The site on this target, a multi-sensor hybrid histidine kinase from Pseudomonadota, poses a problem of mixed chemistry. Its helices present a hydrophobic patch bordered by acidic side chains, serines and a lysine, so a binder has to cover the greasy surface while accommodating the polar groups around it.

Target sequence: MSDADLNLLPLIDDEVIVELRDVMEDGFAELINIFLQDLPVQIEQLQGAIAQGNADDLYRVAHKLKSGCGSIGAPRLTELVRRLEQAGRQKTLEGAVELLRQAETVAGETVAGLQAQLN

Starting design, a 77-residue minibinder: MSEEEEKKELRRRRYRIILEAVFELGKENPGLSRKQAYRLILRALDAAEPIIYKDISDEEFKKIIIEKLEDLKKEEQ

Folding the sequences together gives this model.
């Protein structure tokens, strides 16, 4: 999927949010807050892996973050993290710095979107 | 009920199975913090995605989820 196609993915998947609210009930806010607390730490770990040229760590951190992003209903961020995961798996780190910059931007927008779900 | 509505109901029912399995695991494992349990929910939902619509009973689905949760729990601890 090209960069232009990335913007066709929504920041927040409303259907996933509806499902999570229904299943989680009173726990919905805690689930969102825990994801939001973990996100900057995981992004910092991705940056560290890229800076160290550690493709295995890039893969492992991206794989876990992709899992959370998908389950919380953040498809645009999920796709960027999937690309970072693939870079780690294929040991092709040349584009990973730019992918991370894009992921950081989309993460900020995703944070705002998820915080809006709490109000 | 249309095919789309049946899929939505199946998915919703299986999400509830996953959530219940995580909370049961938390009750059985006092060393598992509340925060770790919530992280497990997100990871278990993702791990279940490839099989959420599989033509198996809810009981067999739950069995698979419990097995996945044991592995995921070890990674969280």
């Amino acid at each position: 999927m090209s960069d232009a196609d990335l913007n066709l993915l929504p920041l927040i998947d409303d259907e996933v949010i509806v499902e999570l609210r229904d299943v989680m009930e009173d726990g919905f806010a805690e689930l969102i807050n825990i994801f939001l607390q973990d996100l900057p730490v995981q992004i910092e770990q991705l940056q560290g892996a890229i800076a160290q040229g550690n493709a295995d760590d890039l893969y492992r951190v991206a794989h876990k973050l992709k899992s959370g992003c998908g389950s919380i209903g953040a498809p645009r961020l999920t796709e960027l993290v999937r690309r970072l995961e693939q870079a780690g798996r294929q040991k092709t780190l040349e584009g990973a710095v730019e992918l991370l910059r894009q992921a950081e931007t989309v993460a900020g927008e995703t944070v705002a979107g998820l915080q809006a779900q709490l109000n | 009920m249309s095919e789309e509505e049946e899929k939505k109901e199946l998915r919703r029912r299986r999400y509830r199975i996953i959530l219940e399995a995580v909370f049961e695991l938390g009750k059985e494992n006092p060393g598992l913090s509340r925060k770790q349990a919530y992280r497990l929910i997100l990871r278990a939902l993702d791990a279940a995605e490839p099989i959420i619509y599989k033509d198996i009973s809810d009981e067999e689905f739950k069995k698979i989820i419990i097995e996945k949760l044991e592995d995921l729990k070890k990674e969280e601890q």

Every structure and binding outcome here is a computed prediction, with no experiment behind it. Each mutant is built on, and compared with, the best design so far, called the reference.

## Positions 19 and 45

Binding with Leu19→Phe and Leu45→Met is predicted to worsen. In the binder's first helix, Phe19 covers the target's Val23 and Met24 as leucine does. In its second, Met45 keeps the contact with target Ser71 and also reaches Leu20. These contacts do not explain the decline, and this mutant cannot assign it to either swap.

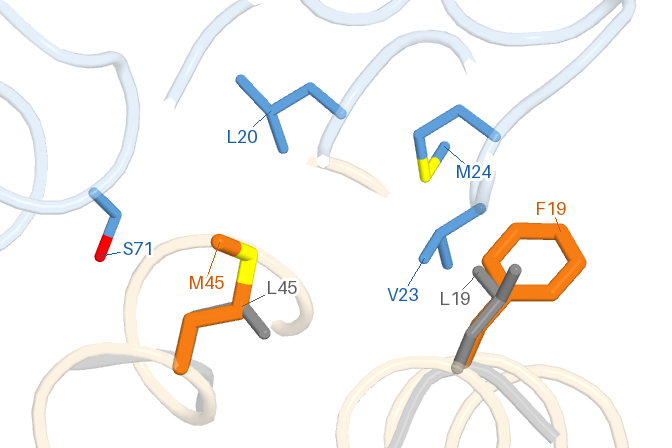
Leu19→Phe and Leu45→Met beside target Leu20, Val23, Met24 and Ser71, with old side chains gray, new ones orange and target residues blue. Each close-up shows one of several predicted models, with close polar atoms joined by dashes; the text follows the consensus of the predictions, so the two can differ.

## Position 12

Arg12→Leu is predicted to make binding stronger. The first-helix arginine forms a salt bridge with target Asp22, whereas leucine packs against both Glu19 and Asp22. Acidic side chains have nonpolar stems, and covering them may be worth more than an exposed ion pair, especially as binder Arg16 already pairs with Asp22. This mutant becomes the reference.

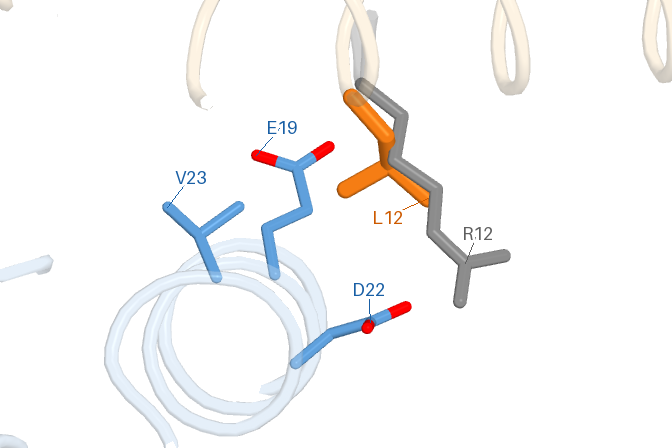
Arg12→Leu with target Glu19, Asp22 and Val23.

## Position 41

Versus the reference, the Ile41→Thr mutant is probably a far weaker binder. Isoleucine in the second helix rests on target Met24 and Leu31, but the smaller, more polar threonine holds no lasting contact. The pose shifts, and binder Leu12, Lys35 and Tyr38 lose contacts too, suggesting that Ile41 helps seat the whole interface.

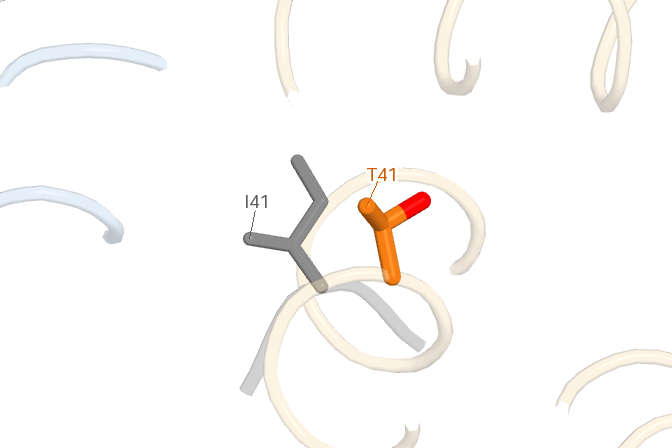
Ile41→Thr, with the old binder laid onto the new pose and no target residue near enough to draw.

## Position 19

For Leu19→Phe alone, the predicted binding outlook is neutral. The ring meets the same target Val23 and Met24, and binder Leu45 settles against Ser71, without net benefit. This casts suspicion on Met45 in the earlier pair, although the reference has since changed. Leu19 stays.

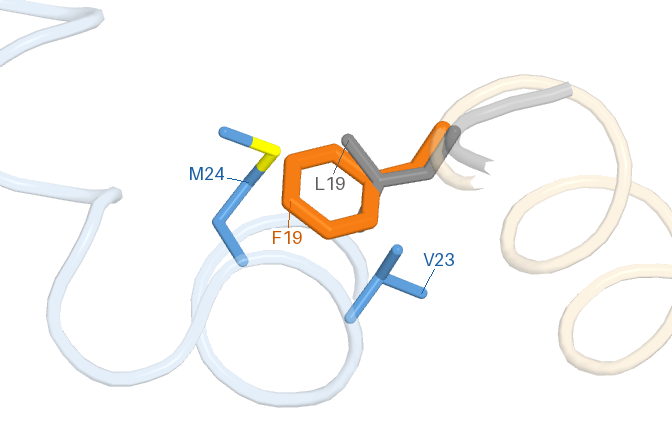
Leu19→Phe with target Val23 and Met24.

## Position 15

Binding with Tyr15→Arg is expected to hold. Either side chain lies against target Val23 from the first helix. Elsewhere, binder Leu12 trades Glu19 for Val23, Arg39 gains packing on Asp38, and Arg16 loses its salt bridge to Asp22. The gains and losses may cancel, and the swap is not kept.

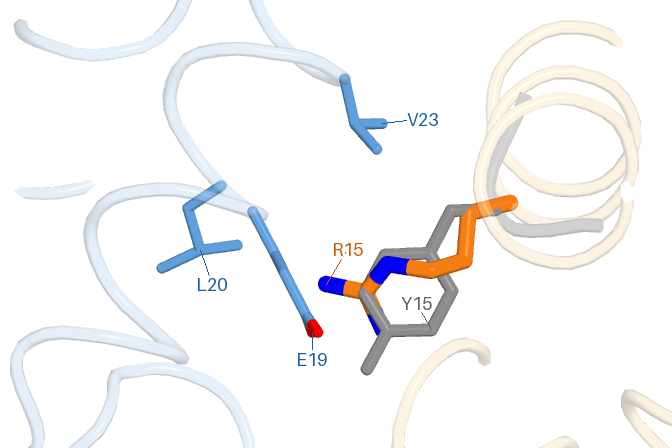
Tyr15→Arg with target Glu19, Leu20 and Val23.

## Position 19

Leu19→Tyr makes modelled binding weaker. Target Val23 and Met24 remain its partners, so the contacts offer no explanation. Since phenylalanine is tolerated, the likely liability is the hydroxyl, which is costly to bury without a hydrogen-bond partner.

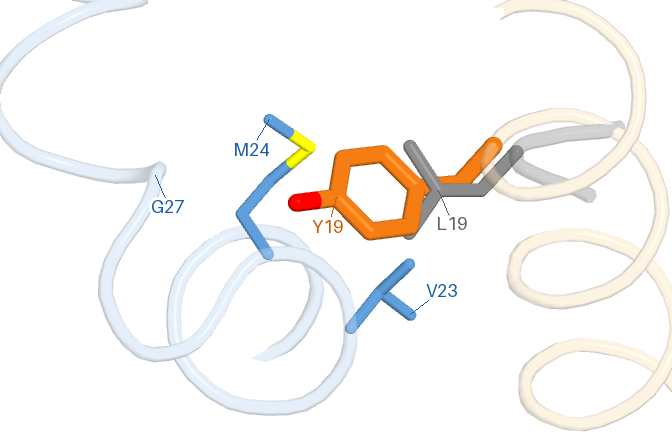
Leu19→Tyr with target Val23, Met24 and Gly27.

## Position 42

Against the reference, Leu42→Val probably gives a much weaker binder. From the second helix, leucine packs among target Leu31, Phe35, Ser71 and Ile72 and makes a backbone hydrogen bond to Ser71. Valine touches only Ser67 and Gly68, apparently unable to fill that hydrophobic pocket. The pose moves: binder Lys8 and Leu12 find new partners around target Glu15, while Arg11 lets go of Glu19 and Leu12 of Asp22.

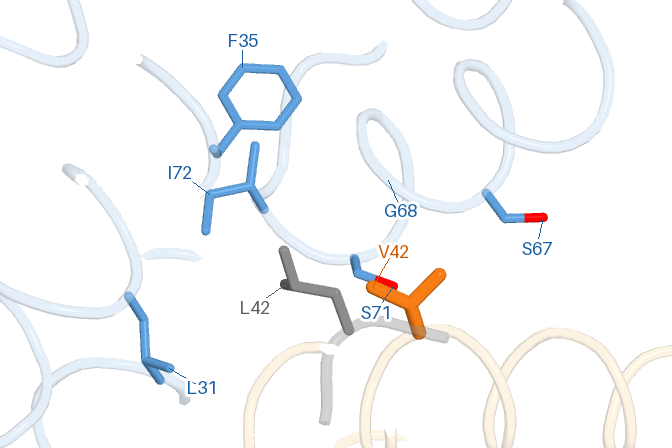
Leu42→Val with target Leu31, Phe35, Ser67, Gly68, Ser71 and Ile72.

## Positions 42 and 46

With Leu42→Gln and Asp46→Arg, the computed binding outlook is strongly negative. No reliable pose emerges, so the new contacts are unknown. Glutamine puts a polar amide in place of the pocket-filling leucine, and arginine replaces a second-helix aspartate that hydrogen-bonds to target Ser67 and, through the backbone, Ser71. Either could be damaging, and their effects cannot be separated.

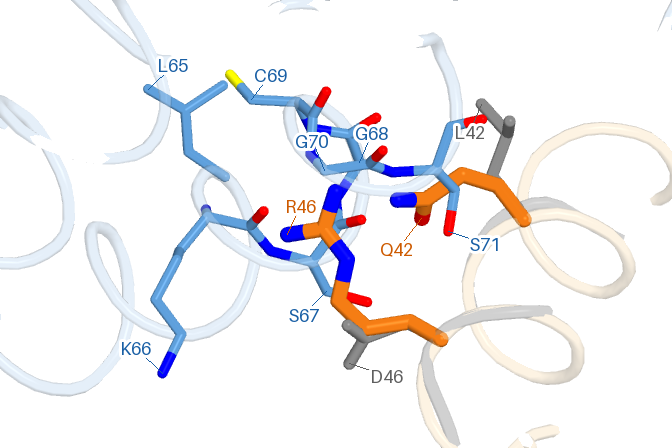
Leu42→Gln and Asp46→Arg laid onto the earlier pose, with target Leu65 through Ser71.

## Position 35

Binding with Lys35→Pro is predicted to improve. Proline gives up lysine's hydrogen bond to target Gln37 but still packs on Ile34, and binder Arg39 gains packing against Asp38. The position lies near the start of the second helix, where proline is often comfortable and may stiffen the backbone. This mutant is the new reference.

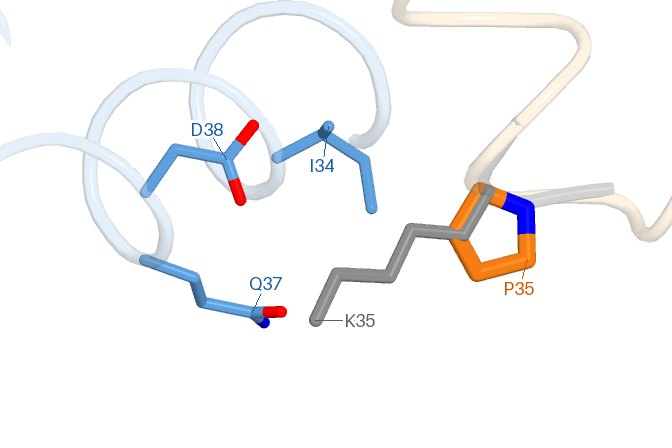
Lys35→Pro with target Ile34, Gln37 and Asp38.

## Position 11

Arg11→Pro is expected to make binding weaker. Arginine both packs and forms a salt bridge with target Glu19, while proline has no stable contact. Binder Tyr15 picks up Glu19, seemingly without making up the loss. Proline here also falls within the first helix, which it may distort.

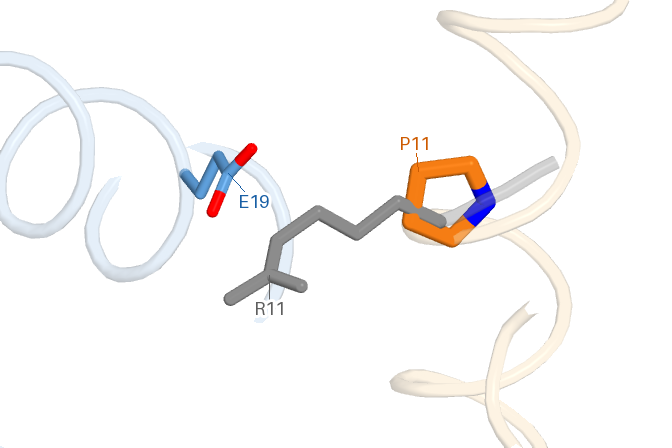
Arg11→Pro with target Glu19.

## Position 76

Compared with the reference, the Glu76→Met mutant is probably the weaker binder. In the reference, this third-helix glutamate forms a salt bridge with target Lys64, and methionine finds no steady partner. Binder Arg43 moves away from the like-charged Lys64 and Arg39 gains contact with Ile34, but the lost ion pair appears to outweigh both.

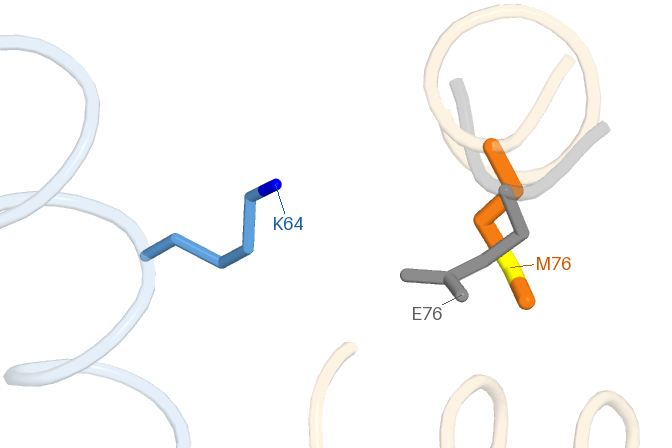
Glu76→Met with target Lys64.

## Positions 15 and 45

For Tyr15→Leu with Leu45→Ile, the predicted binding outlook is positive. Leu15 retains target Val23 and adds Glu19. Leu45 only grazes Leu20 and Ser71 in the reference, whereas Ile45 packs against Ser71. Both aliphatic side chains plausibly fit more snugly, though neither can be credited alone. Both pass into the reference.

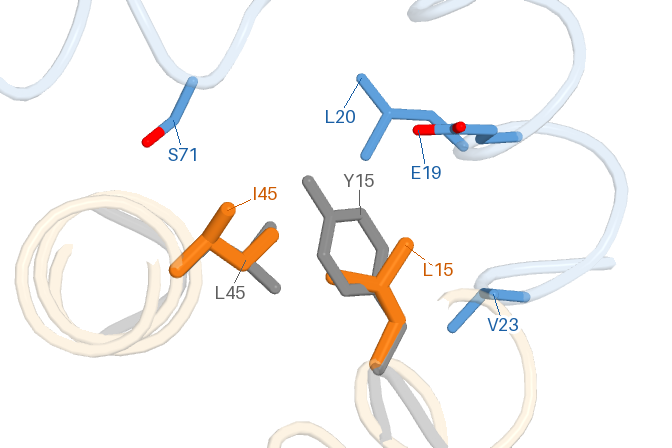
Tyr15→Leu and Leu45→Ile with target Glu19, Leu20, Val23 and Ser71.

## Position 43

Binding with Arg43→Tyr holds in the prediction. Tyrosine, in the second helix, keeps the packing on target Lys64 and removes the repulsion between positive charges. However, binder Glu76 loses its salt bridge to that lysine, which may offset the relief. Arg43 stays.

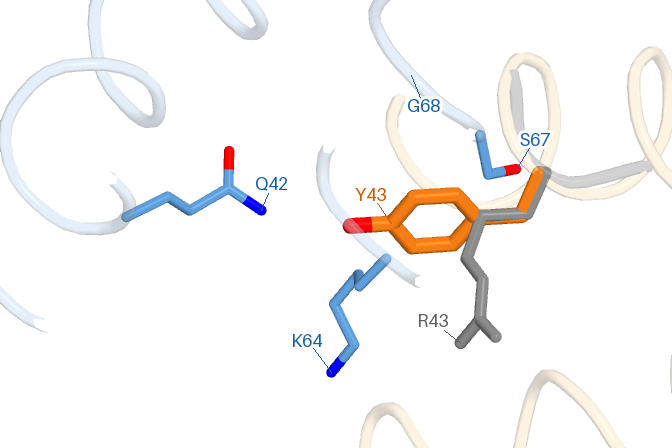
Arg43→Tyr with target Gln42, Lys64, Ser67 and Gly68.

## Position 76

Glu76→Met, now on the reference carrying Leu15 and Ile45, makes computed binding far weaker. The salt bridge to target Lys64 again disappears with nothing in its place, and this time binder Leu42 also loses Ile72. That slippage in the pocket may account for the larger penalty.

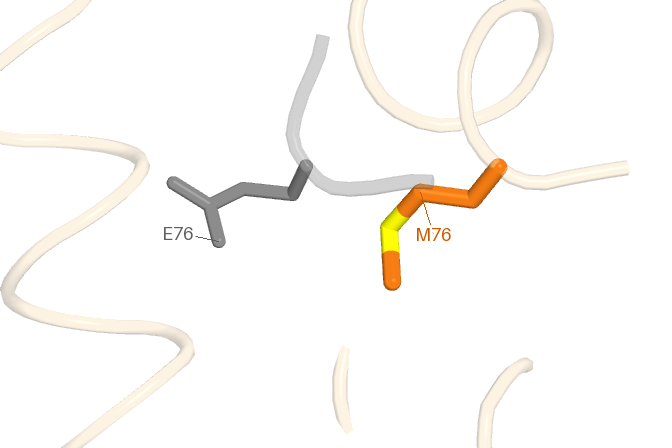
Glu76→Met, with the old binder overlaid on the new pose and no target residue close enough to show.

## Position 16

Versus the reference, the Arg16→Lys mutant is probably an equally good binder. Lysine preserves the first-helix salt bridge to target Asp22 and the packing on Val23, so either long, positive side chain seems to serve. Arg16 stays.

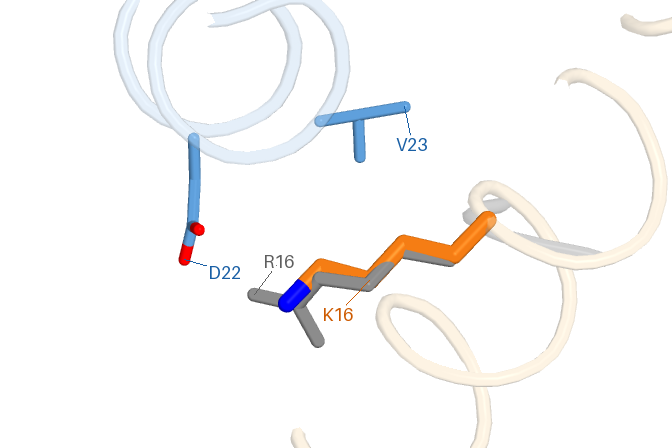
Arg16→Lys with target Asp22 and Val23.

## Position 42

For Leu42→Ile, the modelled binding outlook is negative. Isoleucine keeps target Leu31 and the backbone hydrogen bond to Ser71, and adds Gly68, but loses packing on Phe35, Ser71 and Ile72. Binder Leu15 also loses Glu19. As isoleucine matches leucine in size and, like valine, branches next to the backbone, shape seems to matter alongside hydrophobicity.

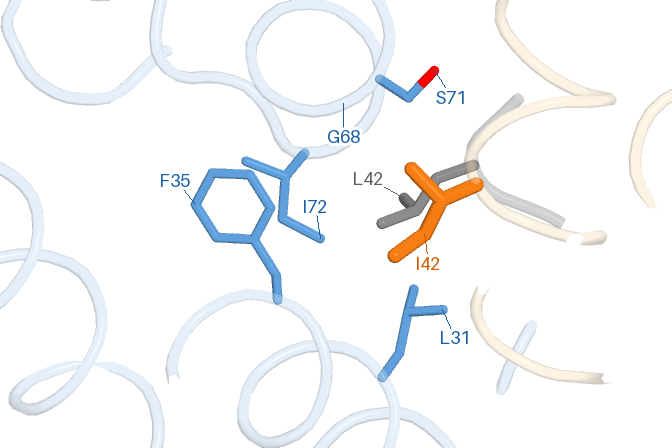
Leu42→Ile with target Leu31, Phe35, Gly68, Ser71 and Ile72.

## What the target wants

The best design carries Arg12→Leu, Tyr15→Leu, Lys35→Pro and Leu45→Ile. It has a confidently modelled interface and is predicted to bind far better than the start.

Final sequence: MSEEEEKKELRLRRLRIILEAVFELGKENPGLSRPQAYRLILRAIDAAEPIIYKDISDEEFKKIIIEKLEDLKKEEQ

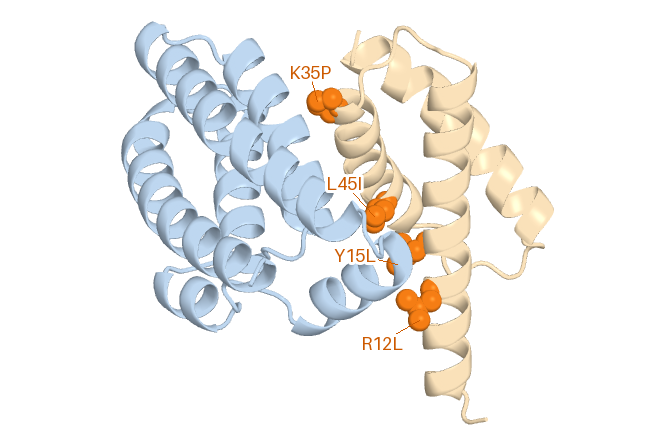
The final complex, with the target pale blue, the binder pale orange and side chains that differ from the start as orange spheres.

The predictions favor a hydrophobic center on the binder's second helix: Leu42 in the pocket of target Leu31, Phe35 and Ile72, and Ile41 on Met24 and Leu31. Binder Tyr38 spans the target from Met24 to Ile34 and Asp46 bonds to its serines, though neither is tested alone. Around this center, the models prefer leucine at binder position 12, proline at 35, and Leu15 together with Ile45, while position 19 accepts leucine or phenylalanine.

At the rim, the favored design keeps complementary charges, with binder Arg11 facing target Glu19, arginine or lysine at 16 facing Asp22, and Glu76 facing Lys64. Binder Arg34 and Arg39 pair with Glu30 and Asp38 but remain untested. The predictions argue against threonine at 41, valine or isoleucine at 42, glutamine at 42 combined with arginine at 46, tyrosine at 19, proline at 11 and an uncharged methionine at 76.